# Changes to a minibinder against a DUF3703 domain-containing protein

The target is a DUF3703 domain-containing protein from Sphingomonadales.

Target sequence: MLRGRGDEDRRTAYAAEREHHRRARDGGQWAAAWSHLERAHILAQPDFRLHLVSHVDMLRFALARRDGREVVGQLLRIALVPLGSLTGRLPTGNIGRARVSAFAPMPVPDDLQSYLQQDAS

Starting binder sequence: MSFIRVFLLLALLFVAVAFGNDKLYQNVLNLIEDNEGDKKSLKAMKALYKEHPDEIKEYFKKMKKAAKEGNEEAVEELFAEFYEKFKDYFQ

In silico complex, binder last:
Amino acid sequence: MLRGRGDEDRRTAYAAEREHHRRARDGGQWAAAWSHLERAHILAQPDFRLHLVSHVDMLRFALARRDGREVVGQLLRIALVPLGSLTGRLPTGNIGRARVSAFAPMPVPDDLQSYLQQDAS
Amino acid sequence: MSFIRVFLLLALLFVAVAFGNDKLYQNVLNLIEDNEGDKKSLKAMKALYKEHPDEIKEYFKKMKKAAKEGNEEAVEELFAEFYEKFKDYFQ
């Protein structure tokens, strides 16, 4: 039974999701491209820098897609990154999109759960 | 693009101020410079913080309180107000 993965495994999974995003984006597969950014955001939340980068990635993609609501939402979420880190209230499983509350925890996809579980408290 | 860039710079300033840690502040400045940042925009950000440090910190304090209470609307309104007040530093 896998208990959880180390930070390096999670960062590797994050980088893989970013690469999958780029491939889907370049192939015009917009829904898949968003899904990979959403998965990357879930993996990034425990790490301040990765969390910030994940929102920058979403901002860039929203700009390329000319999605004004998403652009404004991502700008606001970049400002919110330090609040999650400083309050300790990370909404686990949150996909990071403007259409969902920035504070709402969401079900973590099964294949990502081991990356988010830590053994120590 | 000016709106988006100014908003992003103010959000990153907010990130830098929020931690109050020189290492994290330098990390944010480095992120700006690594994206071939506009040195003019970086100077404007530093001037804004030098001239209004207590007001920027007060906005962060209010946003942190609202976030702790789960009041997402108040956080969004506070940041929008912060943007409107200080956007001209970058124009």

All structures here are computed, and every effect comes from comparing predicted interfaces rather than from measurement.

## Step 1: F19M and K23E

Binder F19 sits in helix 1 and K23 in the following loop. The starting design cannot be placed reliably on the target, so neither has known contacts. As long as F19M and K23E are included, the binder is predicted to outbind the start by a wide margin, and this variant becomes the running best.

M19 rests against target F48, while E23 makes no lasting contact. Flexible methionine may fit beside that ring more easily than phenylalanine, but the charge reversal could also matter, so neither change can take the credit.

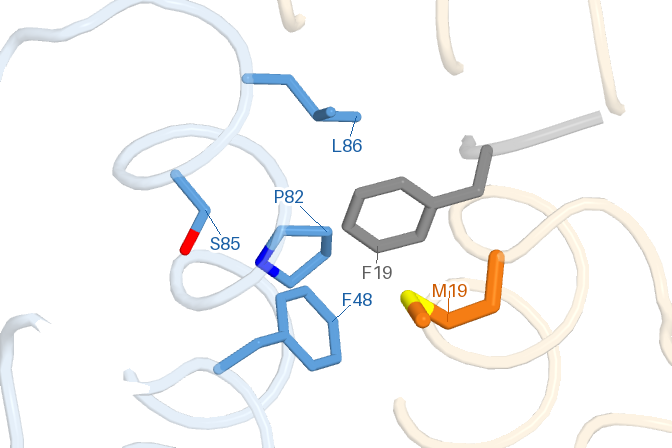
F19M near target F48, P82, S85 and L86, with the old side chain gray, the new one orange and target residues blue. In every panel, a dashed line is a polar contact in that particular model; the text follows the consensus of the predictions, so the two can differ.

## Step 2: F14W and E76I

Binder F14, in helix 1, lies against target A79 and L83, and binder E76, in helix 4, meets target L76. On the model's reading, F14W with E76I is a large loss for binding, and both are dropped.

The variant has no dependable placement. Tryptophan may crowd the target helix, or β-branched isoleucine may suit helix 4 poorly.

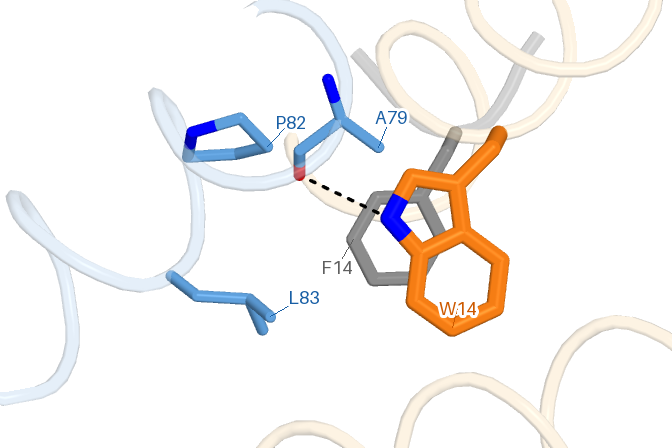
F14W beside target A79, P82 and L83.

## Step 3: N35L

Binder N35 is a loop residue with no steady target partner. N35L is expected to lower affinity for the target and is not kept.

L35 only grazes target R60, while binder I32 loses its contact with target V56 and its backbone hydrogen bond to R60. Asparagine can adopt backbone shapes that leucine finds costly, so the change may unsettle the loop.

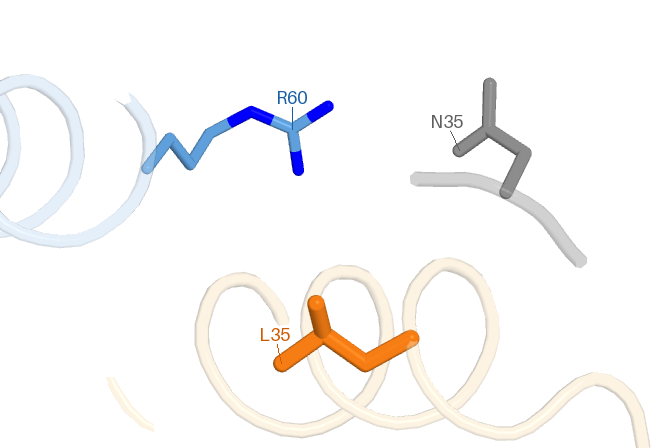
N35L near target R60, with the old binder laid onto the new pose.

## Step 4: F79L

Binder F79, in helix 4, covers target A79. The predicted affinity of the F79L variant, set against the running best, comes out far behind, so F79 stays.

The model no longer settles on a binding arrangement. Alanine leaves room on the target's surface that a broad ring can fill, and leucine probably fills it less well.

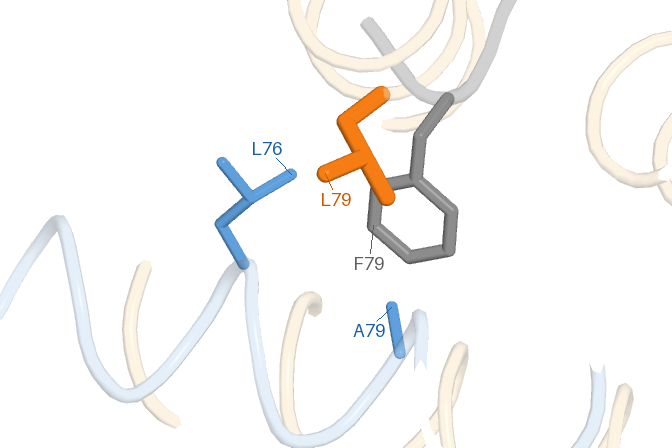
F79L beside target L76 and A79.

## Step 5: L31I

Binder L31, in the loop, makes only glancing contact with target R60. Next to the running best, the L31I variant is predicted to bind worse, and it is set aside.

I31 has no persistent contact. Binder I32 again loses target V56 and R60, and binder A67 parts from target F103. Branching close to the backbone may reshape the loop and shift the binder.

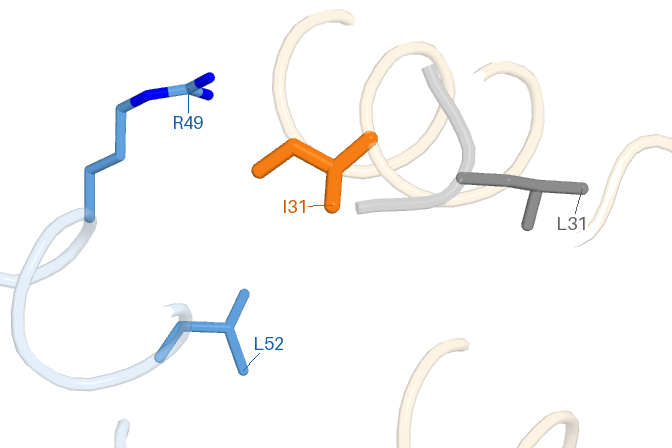
L31I near target R49 and L52.

## Step 6: L8M

Binder L8, in helix 1, nestles against target L59 and L75. With L8M included, the binder is predicted to fall far short of the running best, so L8 is retained.

The variant's position on the target becomes uncertain. Both side chains are nonpolar, which suggests that leucine's compact, branched shape matters between these target leucines.

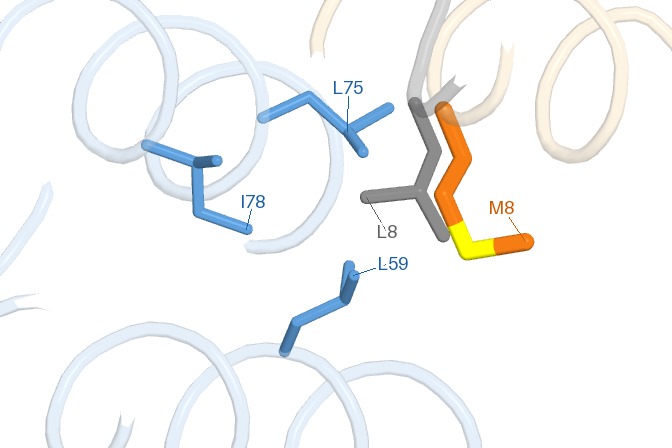
L8M among target L59, L75 and I78.

## Step 7: F7V and L29Q

Binder F7, in helix 1, touches target L75 and L76, and binder L29, in the loop, leans on target R49. By the model's account, F7V with L29Q is a heavy loss for binding, and neither is carried forward.

No reliable complex emerges. Valine may be too short to reach the target leucines, and glutamine makes the loop site polar, but the two effects cannot be separated.

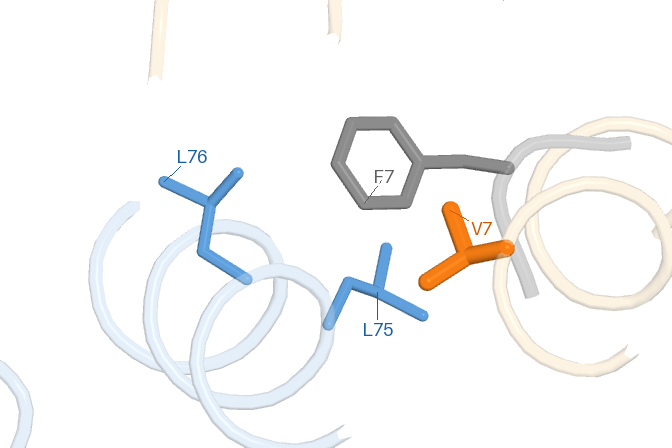
F7V beside target L75 and L76.

## Step 8: L29W and F79M

Binder L29 contacts target R49 from the loop, and binder F79 contacts target A79 from helix 4. Together, L29W and F79M are expected to lower affinity sharply and are discarded.

The model again cannot place the binder with confidence. Losing the ring at position 79 would fit step 4, although the bulky tryptophan may contribute.

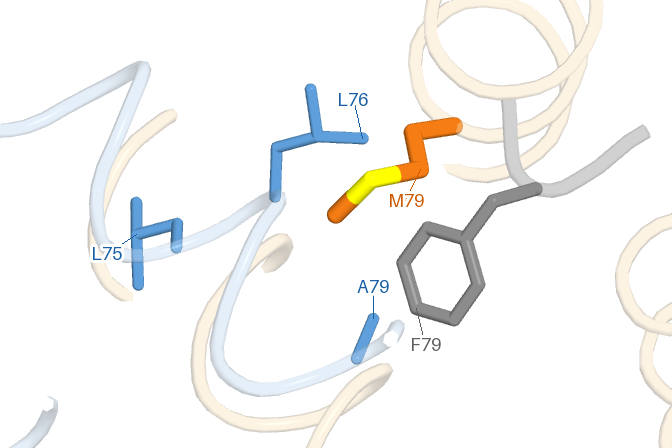
F79M beside target L75, L76 and A79.

## Step 9: L29I

Here binder L29, the loop's contact with target R49, changes alone. The computed affinity of the L29I variant comes out about even with the running best, which stays as it is.

I29 has no steady partner. Binder V15 loses target L52, and binder I32 loses target V56 and R60. In return, binder L24 reaches target F48 and binder N35 hydrogen-bonds to target R60. These shifts seem to offset each other, so the loop may have more than one workable arrangement.

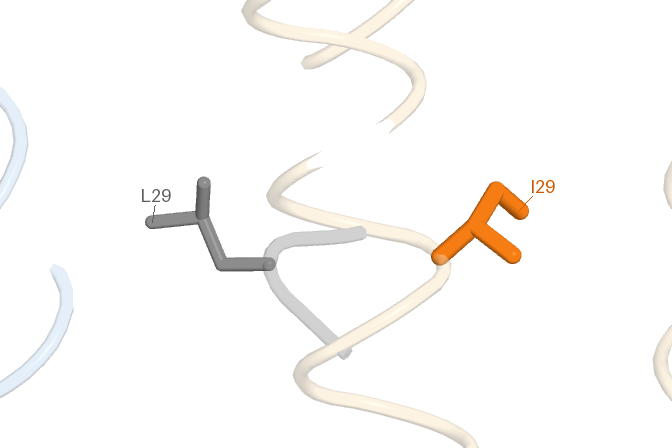
L29I with the old binder laid onto the new pose and no target residue close enough to draw.

## Step 10: A67Y

Binder A67, in helix 3, touches target L83 and F103 and makes a backbone hydrogen bond to target R89. Next to the running best, the A67Y variant is predicted to bind far better, and it becomes the new running best.

Y67 keeps L83 and F103, extends to target L80, G84, T87 and R89, and hydrogen-bonds to the R89 backbone. Binder V75 loses its hold on target L80. The ring apparently fills a hollow that alanine left open, where glycine makes room between the target's helix and loop. Tyrosine suits such a site because it combines a nonpolar face with a polar tip.

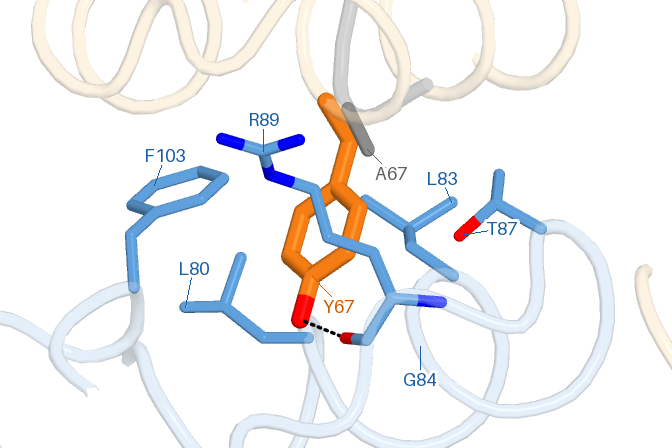
A67Y among target L80, L83, G84, T87, R89 and F103.

## Step 11: N35L and F60Y

Binder N35, in the loop, has no regular partner, while binder F60, in helix 3, sits against target L83 and L86. With N35L and F60Y included, the binder is predicted to underperform the running best badly, and both are dropped.

L35 finds no partner, and Y60 keeps both leucines. Binder L24, E72 and F79 gain contacts, but binder I4 loses target L75 and the I32 backbone bond to target R60 disappears. A hydroxyl among leucines could be costly, though N35L was already unfavorable alone on an earlier design.

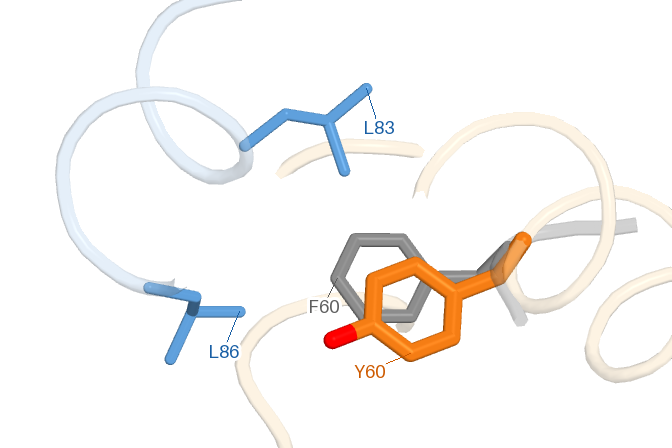
F60Y beside target L83 and L86.

## Step 12: V75M

Binder V75, in helix 4, now only brushes target L80 and L83. As modelled, V75M is a large loss for binding, so V75 remains.

The variant cannot be positioned reliably. With binder Y67 already lying against the same leucines, there may be no room for a longer side chain.

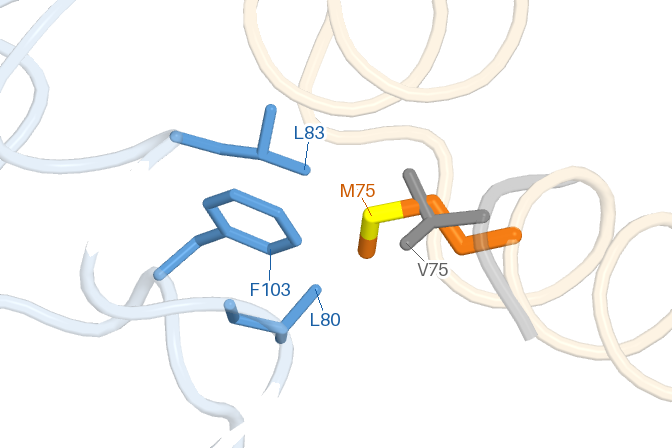
V75M near target L80, L83 and F103.

## Step 13: F7M and E72I

Binder F7, in helix 1, contacts target L75 and L76. Binder E72, in helix 4, hydrogen-bonds to target S101 and rests against F103. F7M with E72I is expected to lower affinity greatly, and the pair is not adopted.

The model finds no trustworthy arrangement. Isoleucine cannot make glutamate's side-chain hydrogen bonds, a plausible cause, although this step alone cannot separate the changes.

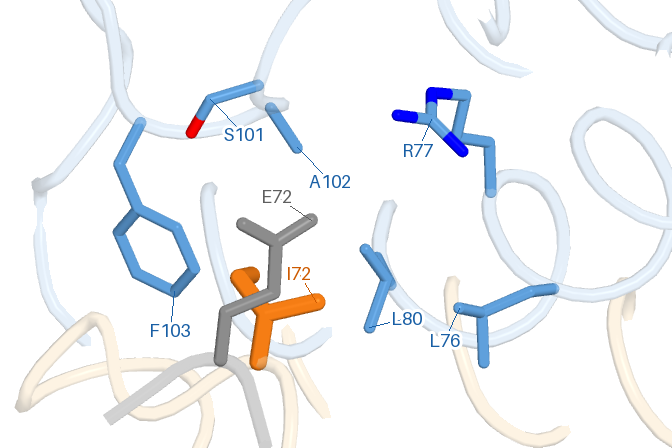
E72I near target L76, L80, S101, A102 and F103, with the variant laid onto the earlier design's pose.

## Step 14: F7M

Binder F7, against target L75 and L76, now changes by itself. The predicted affinity of the F7M variant comes out ahead, making it the running best.

M7 keeps target L75 but not L76, which binder F79 now reaches. A slimmer, flexible side chain may let helices 1 and 4 share this surface better. The result also points to E72I as the likely source of the loss in step 13.

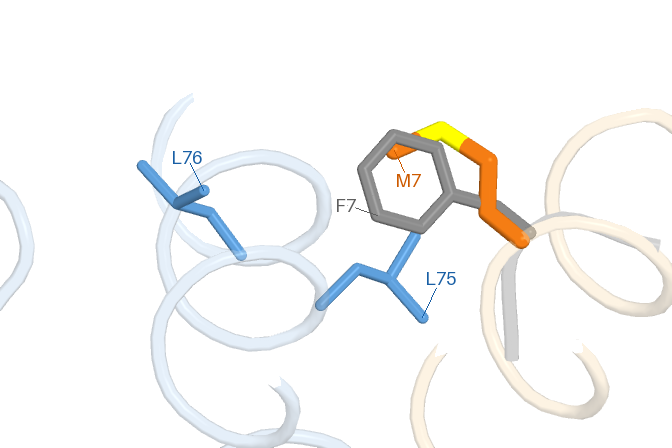
F7M beside target L75 and L76.

## Step 15: K68R

Binder K68, in helix 3, touches target T87 and makes a backbone hydrogen bond to target R89. Next to the running best, the K68R variant is predicted to bind about equally well, and K68 is left in place.

R68 makes the same contacts. Both residues have a long stem and a positive tip, and the backbone bond needs no particular side chain, which probably explains the tie.

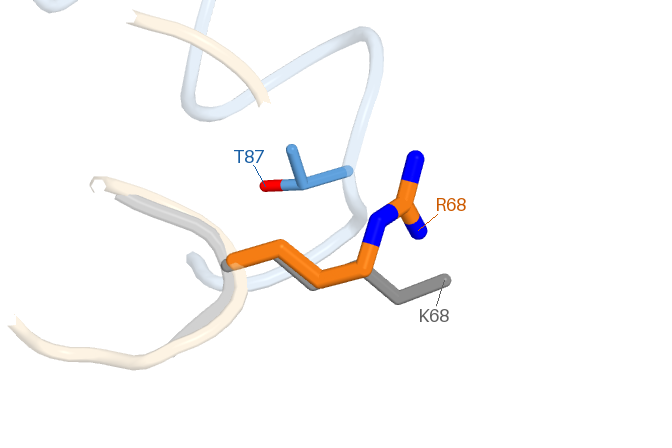
K68R beside target T87.

## Step 16: E76M

Binder E76, in helix 4, lies against target L76. As long as E76M is included, the binder is predicted to underperform the running best, so E76 stays.

M76 keeps that contact. Binder F14, V15 and M19 pick up target L83, I78 and P82 respectively, while binder F60 loses P82. The contacts do not clearly explain the decline.

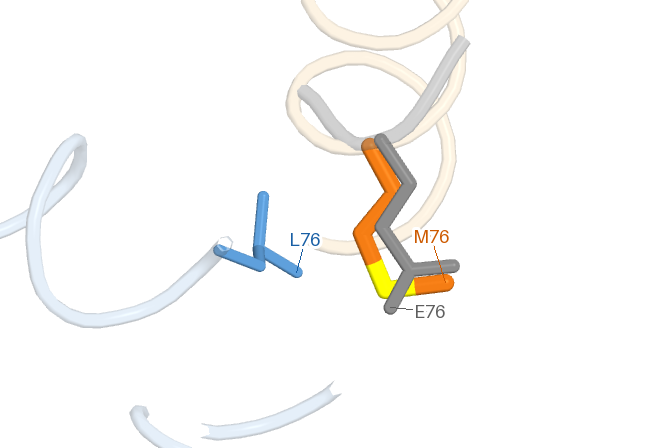
E76M beside target L76.

## Step 17: V15P and K68L

Binder V15, in helix 1, touches target F48, L52 and P82. Binder K68, in helix 3, meets target T87 and bonds through its backbone to target R89. In the model's view, V15P with K68L is a major loss for binding, and neither is kept.

P15 loses F48, while L68 retains lysine's contacts. Binder V28, L31 and K64 gain contacts, but binder Y67 loses target T87. Proline lacks the backbone NH that a helix needs and may distort helix 1, though a cost from K68L cannot be excluded.

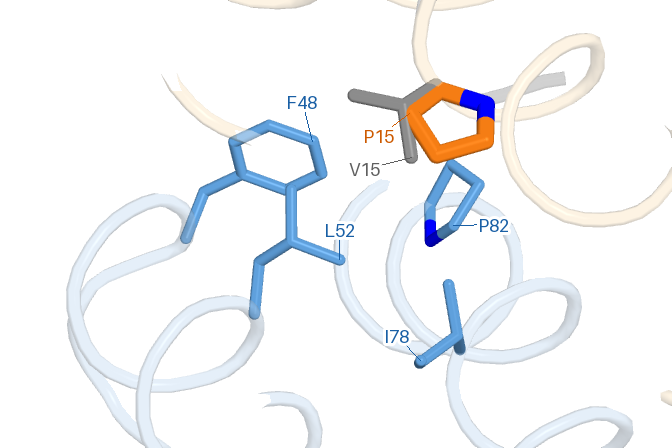
V15P among target F48, L52, I78 and P82.

## Step 18: N35L

Binder N35 still has no steady target contact from its loop. In this background, N35L is expected to lower affinity, and the running best is unchanged.

L35 again just skims target R60. Binder F14 gains target A79 and binder K64 gains target L83, but binder V15 loses target F48 and binder F60 loses target P82. The I32 bond is not lost this time, so a broader shift in the binder's seating may better explain leucine's cost.

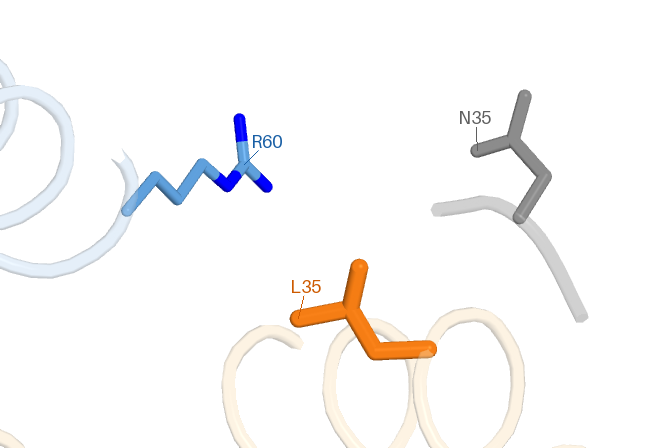
N35L near target R60, with the old binder laid onto the new pose.

## The overall best design

The best design is the one from step 14, carrying F7M, F19M, K23E and A67Y. It has a confidently modelled interface and is predicted to bind far better than the start.

Final binder sequence: MSFIRVMLLLALLFVAVAMGNDELYQNVLNLIEDNEGDKKSLKAMKALYKEHPDEIKEYFKKMKKAYKEGNEEAVEELFAEFYEKFKDYFQ

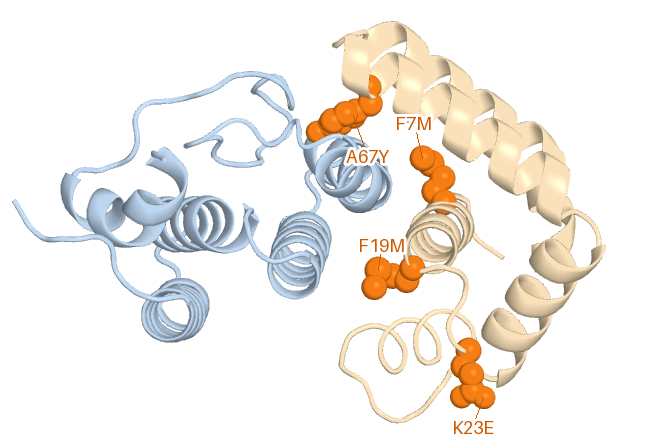
The whole final complex, with the target pale blue, the binder pale orange and side chains that differ from the start as orange spheres.

## What this target wants from a binder

The predictions favor nonpolar side chains of well-matched shape along the target's leucine-rich helices. In binder helix 1, I4, M7 and L8 gather around target L75, with methionine preferred to phenylalanine at 7 and leucine to methionine at 8. Binder A11, V15, A18 and M19 continue the strip across target I78, A79, P82, L52 and F48.

In binder helix 3, the clearest single gain is tyrosine at 67, which fills the space by target G84 and bonds to the R89 backbone. Binder F60, M63 and K64 cover the neighboring target L83, L86 and T87, and position 68 accepts lysine or arginine. In helix 4, the predictions favor phenylalanine at 79, small valine at 75, and glutamate at 72 and 76, with E72 bonding to target S101 and the A102 backbone.

The binder loop adds I32 against target L52 and V56, its backbone bond to target R60, and a salt bridge from binder E33 to target R18. Binder position 29 tolerates isoleucine, but the loop fares better with L31 and N35 left alone.

The predictions argue against shrinking binder F79, lengthening V75, replacing N35, E72 or E76 with the nonpolar residues tried and, less certainly, putting proline at 15. Added nonpolar bulk looks useful only where the target has room for it.